# A nanobody against a mixed hydrophobic and basic site on a PadR regulator

Exposed hydrophobic side chains, open loop backbone and positive charges lie side by side at this site on an archaeal PadR family transcriptional regulator. A binder has to cover the nonpolar surface while paying for the water it strips from the polar groups nearby.

Target sequence: MPRGRKPYSIVRKRIIDILFLLGKAYGYEVYKIYNHVFPKVSQRLIYYHLRKGAALGEIKINKITKESGNFSWGDSAEKIYYEIGENANPRINLCVKKYLKKIGRL

Starting nanobody: QVQLQESGGGLVQPGGSLRLSCAASGSTAGIILMGWYRQDPGKGRELVALINRRGIAAYAGSVKGRFTISRDNAKNTVYLEMSSLKPEDTAVYYCNAPSQDRYGRPSEFWGQGTQVTVSS

Computed backbone of the complex, before any changes:
């Protein structure tokens, strides 16, 4: 009998639906959007699921080179974006879509 | 500026199949998603399917399992393969491309629409 935990979570499914519509996003953007559309969760839980989704191939982590260096990062230019990964099975989440249009992101 | 050109609509019997195509041209680098909406007369447009640049797709519940969206990146073209068609699938189908400009400002491009009629 299989004893492994199934690799799904409602929180991670919602994050995946958000990323599908945005294309890519910073983790903090995902956190803010999540908490406006769904019952609130901690920022720590959002980043946990972003990392877990990456380990499962549901989320892809991208690093960005240092191009727009006007900012507070000293010599650092590592911006980390998240996007949907190849193992994701996103849904069309109309509540997320409606919110993204409201705030001018779609 | 993105232009979307649809093709493949027509008249088909219930249970039949059709394949819609949508070719994108112009400034396509900003396209986030491509997909299909459909519209009955006097109603708003209903989202049918979306696909991202990497070929990952999502569907409306009413068409899941019957419709398949796919893309050919070399041609900047997406396809909607519709099977097991029902009279309620009768609508004008519009290609749609949510996009961003270089400043991240959203924009949205639409095709002219192609009629699909499912009738005996």
């Amino acid at each position: 009998m299989p004893r492994g935990r199934k690799p799904y979570s409602i929180v991670r499914k919602r994050i995946i639906d958000i990323l599908f519509l945005l294309g890519k996003a910073y983790g903090y953007e995902v956190y803010k959007i999540y908490n406006h559309v769904f019952p609130k969760v901690s920022q720590r839980l959002i980043y946990y699921h972003l990392r877990k989704g990456a380990a499962l191939g549901e989320i892809k982590i991208n690093k960005i080179t240092k191009e727009s260096g006007n900012f507070s990062w000293g010599d650092s230019a590592e911006k980390i974006y998240y996007e949907i990964g190849e193992n994701a099975n996103p849904r069309i989440n109309l509540c997320v879509k409606k919110y993204l249009k409201k705030i001018g992101r779609l | 500026q993105v232009q979307l050109q649809e093709s493949g609509g027509g008249l088909v019997q219930p249970g039949g199949s059709l394949r819609l195509s949508c070719a994108a041209s112009g400034s396509t680098a900003g396209i986030i998603l491509m997909g299909w909406y459909r519209q009955d007369p006097g109603k708003g447009r209903e989202l049918v399917a979306l696909i991202n640049r990497r070929g990952i797709a999502a569907y409306a519940g009413s068409v899941k399992g019957r419709f398949t969206i796919s893309r050919d990146n070399a041609k900047n073209t997406v396809y909607l393969e519709m099977s097991s068609l029902k009279p309620e699938d009768t609508a004008v189908y519009y290609c749609n491309a949510p996009s961003q400009d270089r400043y991240g400002r959203p924009s949205e491009f639409w095709g002219q629409g192609t009629q699909v009629t499912v009738s005996s």

Residues are numbered sequentially along each chain, without an antibody numbering scheme. All structures and changes in binding described here are computed, and none has been confirmed by measurement.

At the start, the binder's CDR2 covers the target's F20, I84 and P90 to I92, while CDR1 meets F20 and L21. Framework residues reach the target's I92 and K97, and CDR3 lies by its K101, G104 and L106. Each design is compared with the incumbent, the best so far, and swaps always refer to the binder.

## The CDR3 charge pair and the CDR2 patch

The first design combines P98->W and E108->D in CDR3, and ranks far lower than the starting nanobody. P98 only grazes the target's L106, while E108 forms a salt bridge with its K101. The variant cannot be placed reliably on the target. Aspartate may be too short for the bridge, or tryptophan too bulky, but the pair cannot be separated.

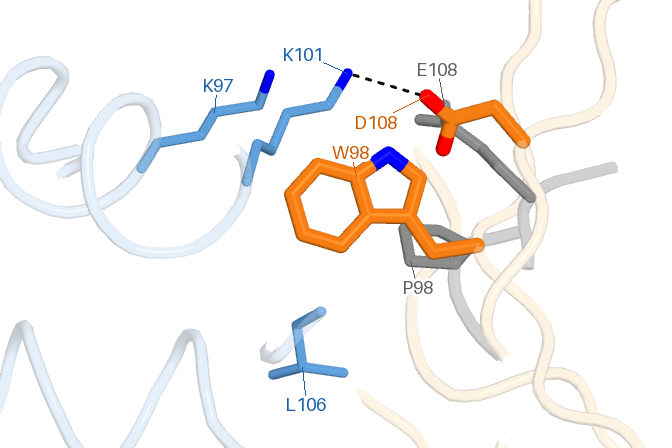
P98->W and E108->D near target K97, K101 and L106, with old side chains in gray, new ones in orange and target residues in blue. Only one of the repeated predictions is pictured each time, with dashes for its possible hydrogen bonds; the text follows the consensus of the predictions, so the two can differ.

In CDR2, L50->E with I56->W also scores far below the incumbent. L50 rests on the target's F20, and I56 on its I84 and P90. Again no dependable complex emerges, plausibly because a charge and a large ring replace two aliphatic side chains on a nonpolar surface.

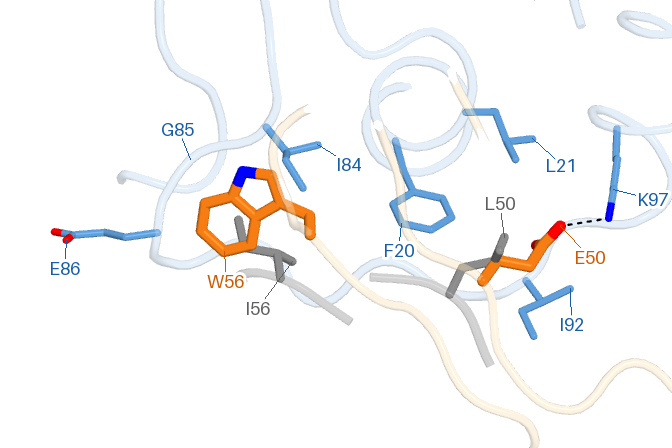
I56->W and L50->E near target F20, L21, I84 and I92.

## CDR1 and the surface around target F20

I32->F in CDR1 with R53->K in CDR2 ranks higher, and both swaps are carried forward. I32 brushes the target's L21 to G23, whereas F32 reaches its L106. The binder's Q100 also gains a hydrogen bond to the backbone of target R105. Neither residue at 53 makes a lasting contact, so phenylalanine is the likelier contributor, though it is not tested alone.

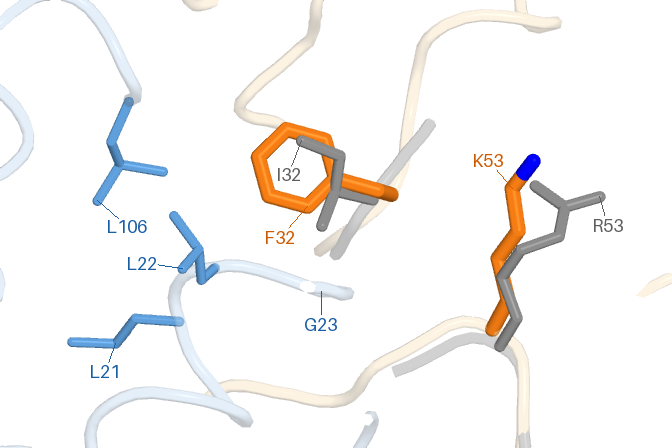
I32->F and R53->K with target L21, L22, G23 and L106.

F32->W together with I56->V is predicted to weaken binding. W32 leaves the target's L106 to lie against L22 and G23, hydrogen bonding to the backbone of F20 and L21. V56 keeps isoleucine's partners, target F20, I84 and P90. The binder's L50 gains target I92, but its Q100 loses the backbone bond. That loss, the departure from L106 or valine's smaller surface could outweigh the gains.

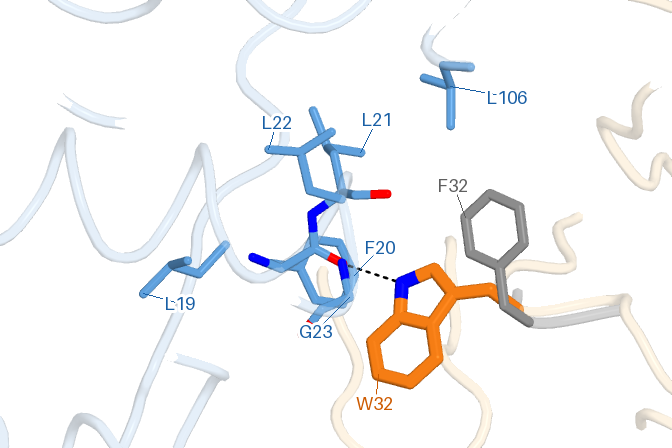
F32->W beside target F20 to G23 and L106.

The CDR2 pair L50->I and A57->P ranks far lower. I50 retains the target's F20 and adds I92, while position 57 stays at the fringe of F20 and P90. These contacts do not explain the drop; branching at 50 or proline's backbone constraint may distort CDR2.

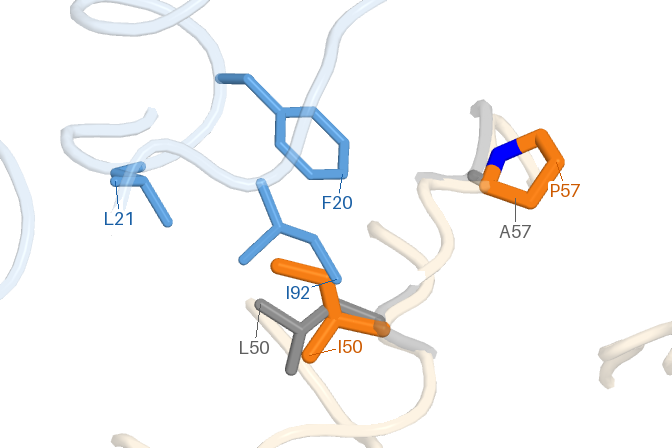
L50->I and A57->P near target F20, L21 and I92.

Alone, L50->M scores below the incumbent. Both side chains meet the target's F20, so the difference may lie in leucine's shape or in the cost of immobilizing flexible methionine.

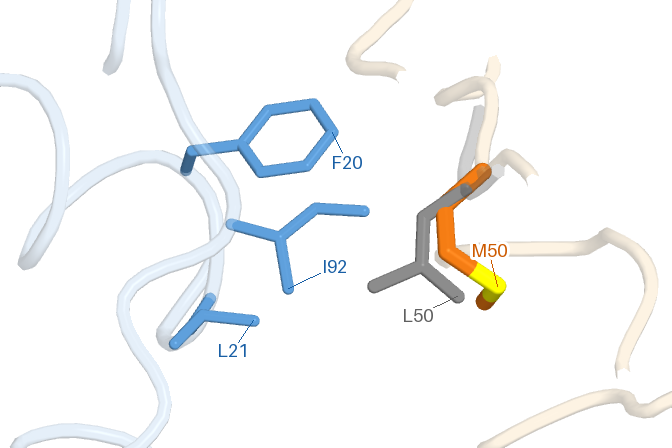
L50->M beside target F20, L21 and I92.

## The target's lysines and C-terminal loop

Y59->R in CDR2 with P98->E in CDR3 scores above the incumbent and replaces it. Position 59 only skims the target's I92 in either form. E98 keeps the contact that proline has with target L106 in this background and adds a salt bridge to K101. The binder's P106 shifts from target G104 to R105, and its Q100 loses the backbone bond. An acid beside the lysine-bearing helix is a plausible source of the gain, although the swaps arrive together.

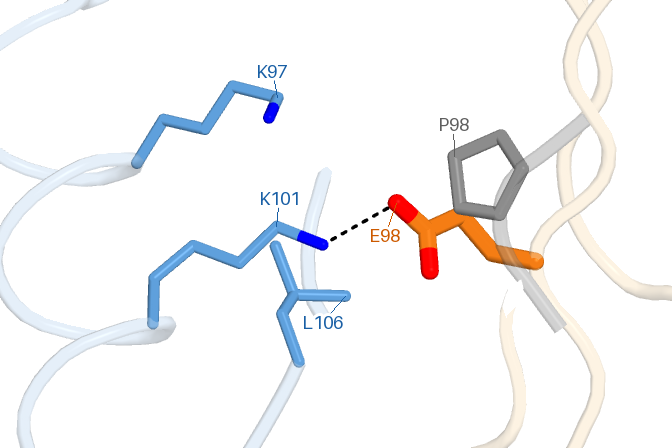
P98->E near target K97, K101 and L106.

The single swap F32->K is predicted to strengthen binding and joins the incumbent. F32 by now lies against the target's L22, G23 and L106; lysine instead hydrogen bonds to the backbone of L22 and R105. Its long chain and amine seem well suited to linking exposed carbonyls from two distant stretches of sequence. Meanwhile the binder's L33 loses target F20, and its P106 returns from R105 to G104.

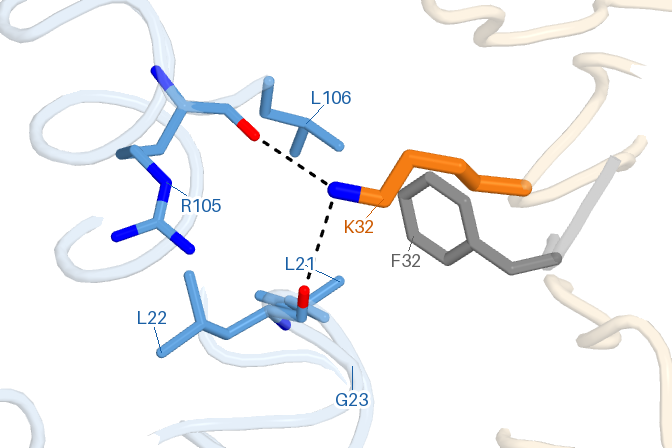
F32->K among target L21, L22, G23, R105 and L106.

With E98->Y and Q100->E in CDR3, the design ranks about level, and the incumbent stays. E98 now bridges both target K97 and K101, whereas tyrosine keeps only the L106 contact. Position 100 remains marginal to target R105, and the binder's L33 regains F20. Either the bridges are worth little on balance, or the new packing and relocated negative charge compensate.

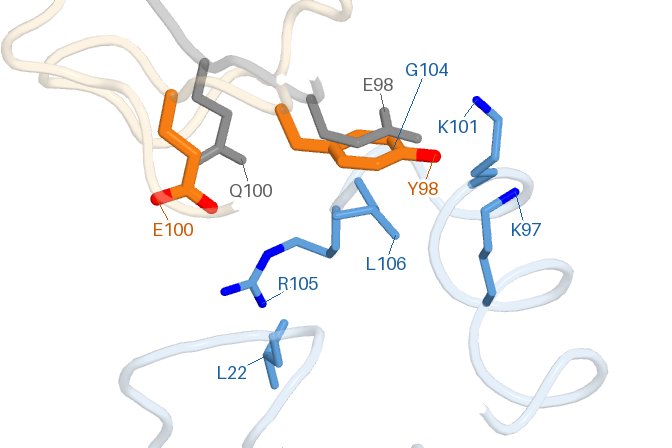
E98->Y and Q100->E near target K97, K101, R105 and L106.

Q100->D with G104->R, also in CDR3, ranks lower. The original residues lightly touch the target's R105 and G104 respectively, and neither replacement finds a stable partner, though the binder's K32 gains target L106. The contacts say little here. Losing glycine may strain the loop, or arginine may be unwelcome near a basic surface.

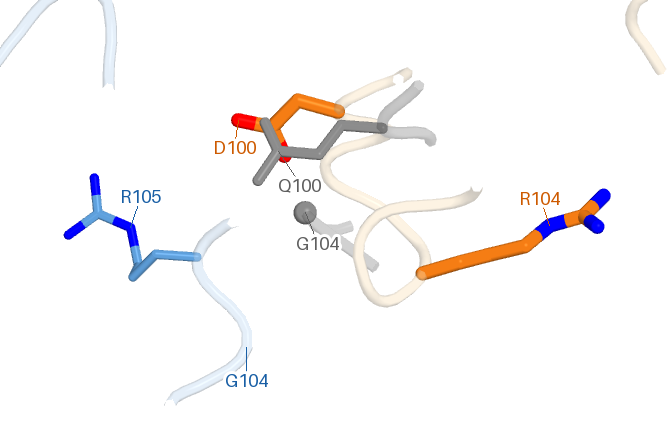
Binder swaps Q100->D and G104->R near target G104 and R105.

## The edges and center of the CDR2 patch

A design carrying R54->H in CDR2 and E108->W in CDR3 scores far below the incumbent. R54 hydrogen bonds to the target's I84 backbone, despite the like charge of K60 nearby, and histidine holds no contact. W108 lies against target K101 but cannot form a salt bridge. The binder's Y37 also loses its bond to K97, and E98 its bridge to K101. Polar links thus disappear on both flanks, which probably explains the size of the drop.

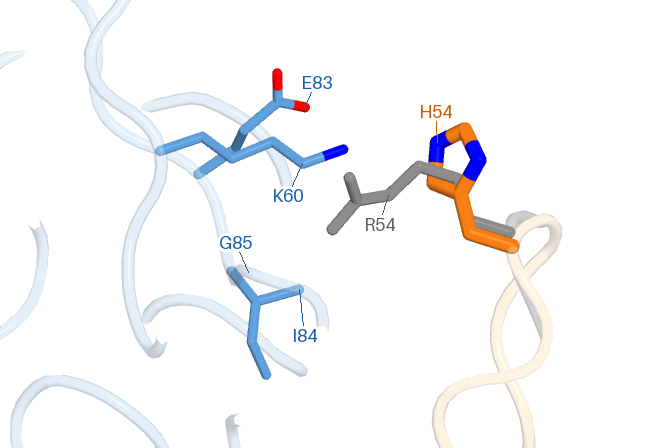
R54->H beside target K60, E83, I84 and G85.

N52->D with A58->N, both in CDR2, ranks far lower. Position 52 stays against the target's F20, now bearing a charge. A58 nestles among target F20, P90 and R91, but N58 sits by I92 and L94, bonding to the I92 backbone. The binder's L33 loses target L21, and its E98 loses L106. The pose appears to shift, perhaps to accommodate the larger residue at 58 or to hydrate the aspartate.

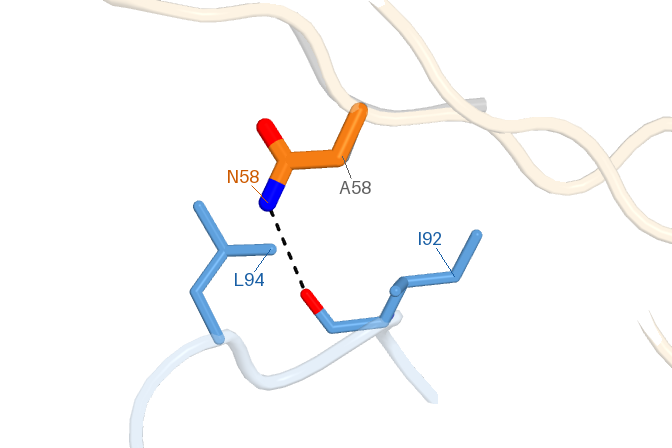
A58->N near target I92 and L94, with the old binder laid onto the new pose.

R59->L leaves predicted binding about the same and is not adopted. Both residues hardly reach the target's I92. This tolerance suggests that the earlier paired gain owes more to E98 than to R59.

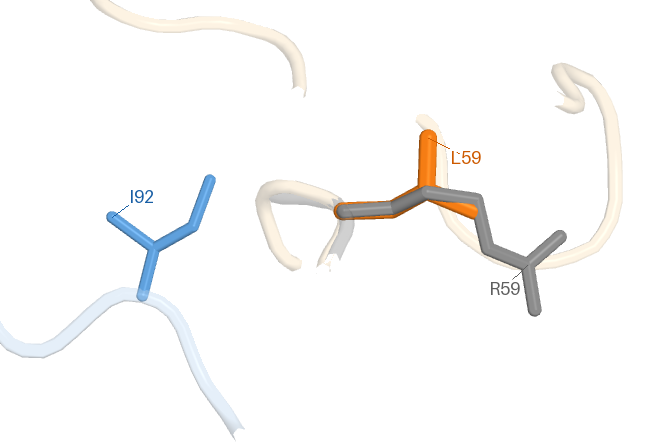
R59->L near target I92.

Combining L50->R and N52->Y puts the design far below the incumbent. Both original side chains lie against the target's F20, and the variant yields no trustworthy placement. Added charge and bulk probably disrupt the fit around that ring.

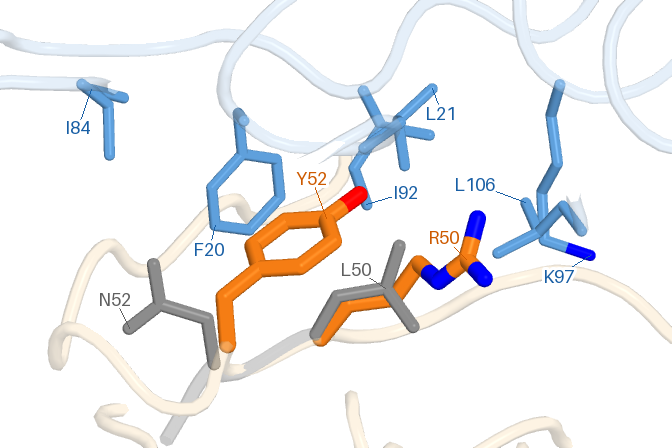
L50->R and N52->Y near target F20, L21 and I92, with the variant laid onto the earlier design's pose.

By itself, A58->W is predicted to weaken binding greatly. Alanine's methyl fits against the target's F20, P90 and R91, whereas tryptophan leaves the model without a settled complex. Together with the asparagine result, this suggests very little spare room.

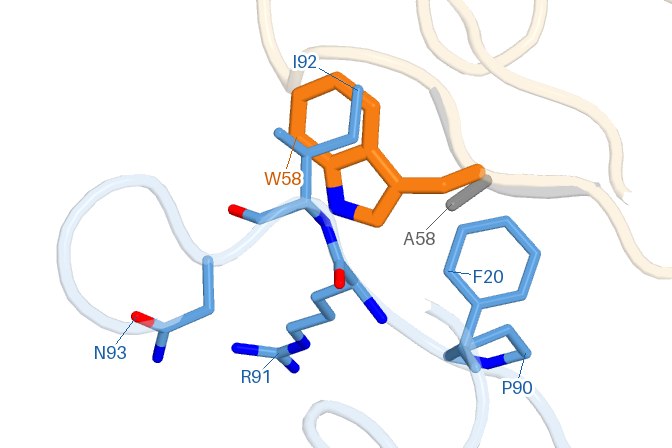
A58->W against target F20 and P90 to N93, with the variant laid onto the earlier design's pose.

L50->K ranks far lower. Leucine's contact with the target's F20 gives way to an uncertain binding position. Unlike position 32, this spot apparently offers an amine too little in return for its lost water.

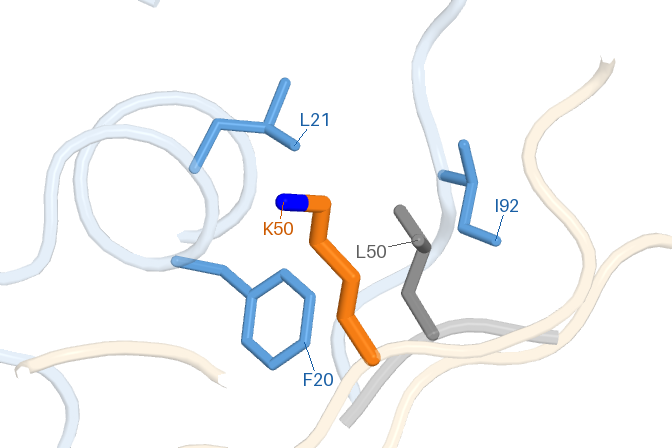
L50->K near target F20, L21 and I92.

## What the target asks of a binder

The best design is the incumbent established by F32->K. It differs from the start by I32->K, R53->K, Y59->R and P98->E, ranks far higher, and has a confidently predicted interface.

Final nanobody: QVQLQESGGGLVQPGGSLRLSCAASGSTAGIKLMGWYRQDPGKGRELVALINKRGIAARAGSVKGRFTISRDNAKNTVYLEMSSLKPEDTAVYYCNAESQDRYGRPSEFWGQGTQVTVSS

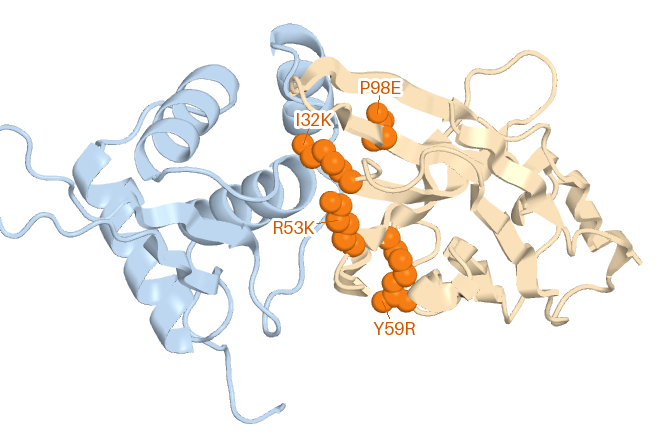
The final complex, with the target in pale blue, the binder in pale orange and side chains that differ from the start as orange spheres.

Around the target's F20, I84 and P90, the predictions favor a close, uncharged fit from the binder: leucine at 50, asparagine at 52, isoleucine at 56 and alanine at 58. Single swaps support L50 and A58, while the evidence for the other two comes from pairs. Charge at 50 and bulk at 58 are the clearest things to avoid, and even methionine at 50 costs rank.

At the margins, the predictions favor polar side chains with reach. The best supported is the binder's K32, linking the target's L22 and R105 backbone. Binder R54 bonds to the target's I84 backbone, and Y37, E98 and E108 engage its K97 and K101. Both designs that replace E108 fall sharply, though each carries a second swap, while E98 can go without loss when an acid appears at 100.

The binder's L33, L47 and P106 supply further nonpolar contacts but are untested, and its position 59 accepts either arginine or leucine. An extra contact is no assurance of better predicted binding: several designs gain one and still rank lower.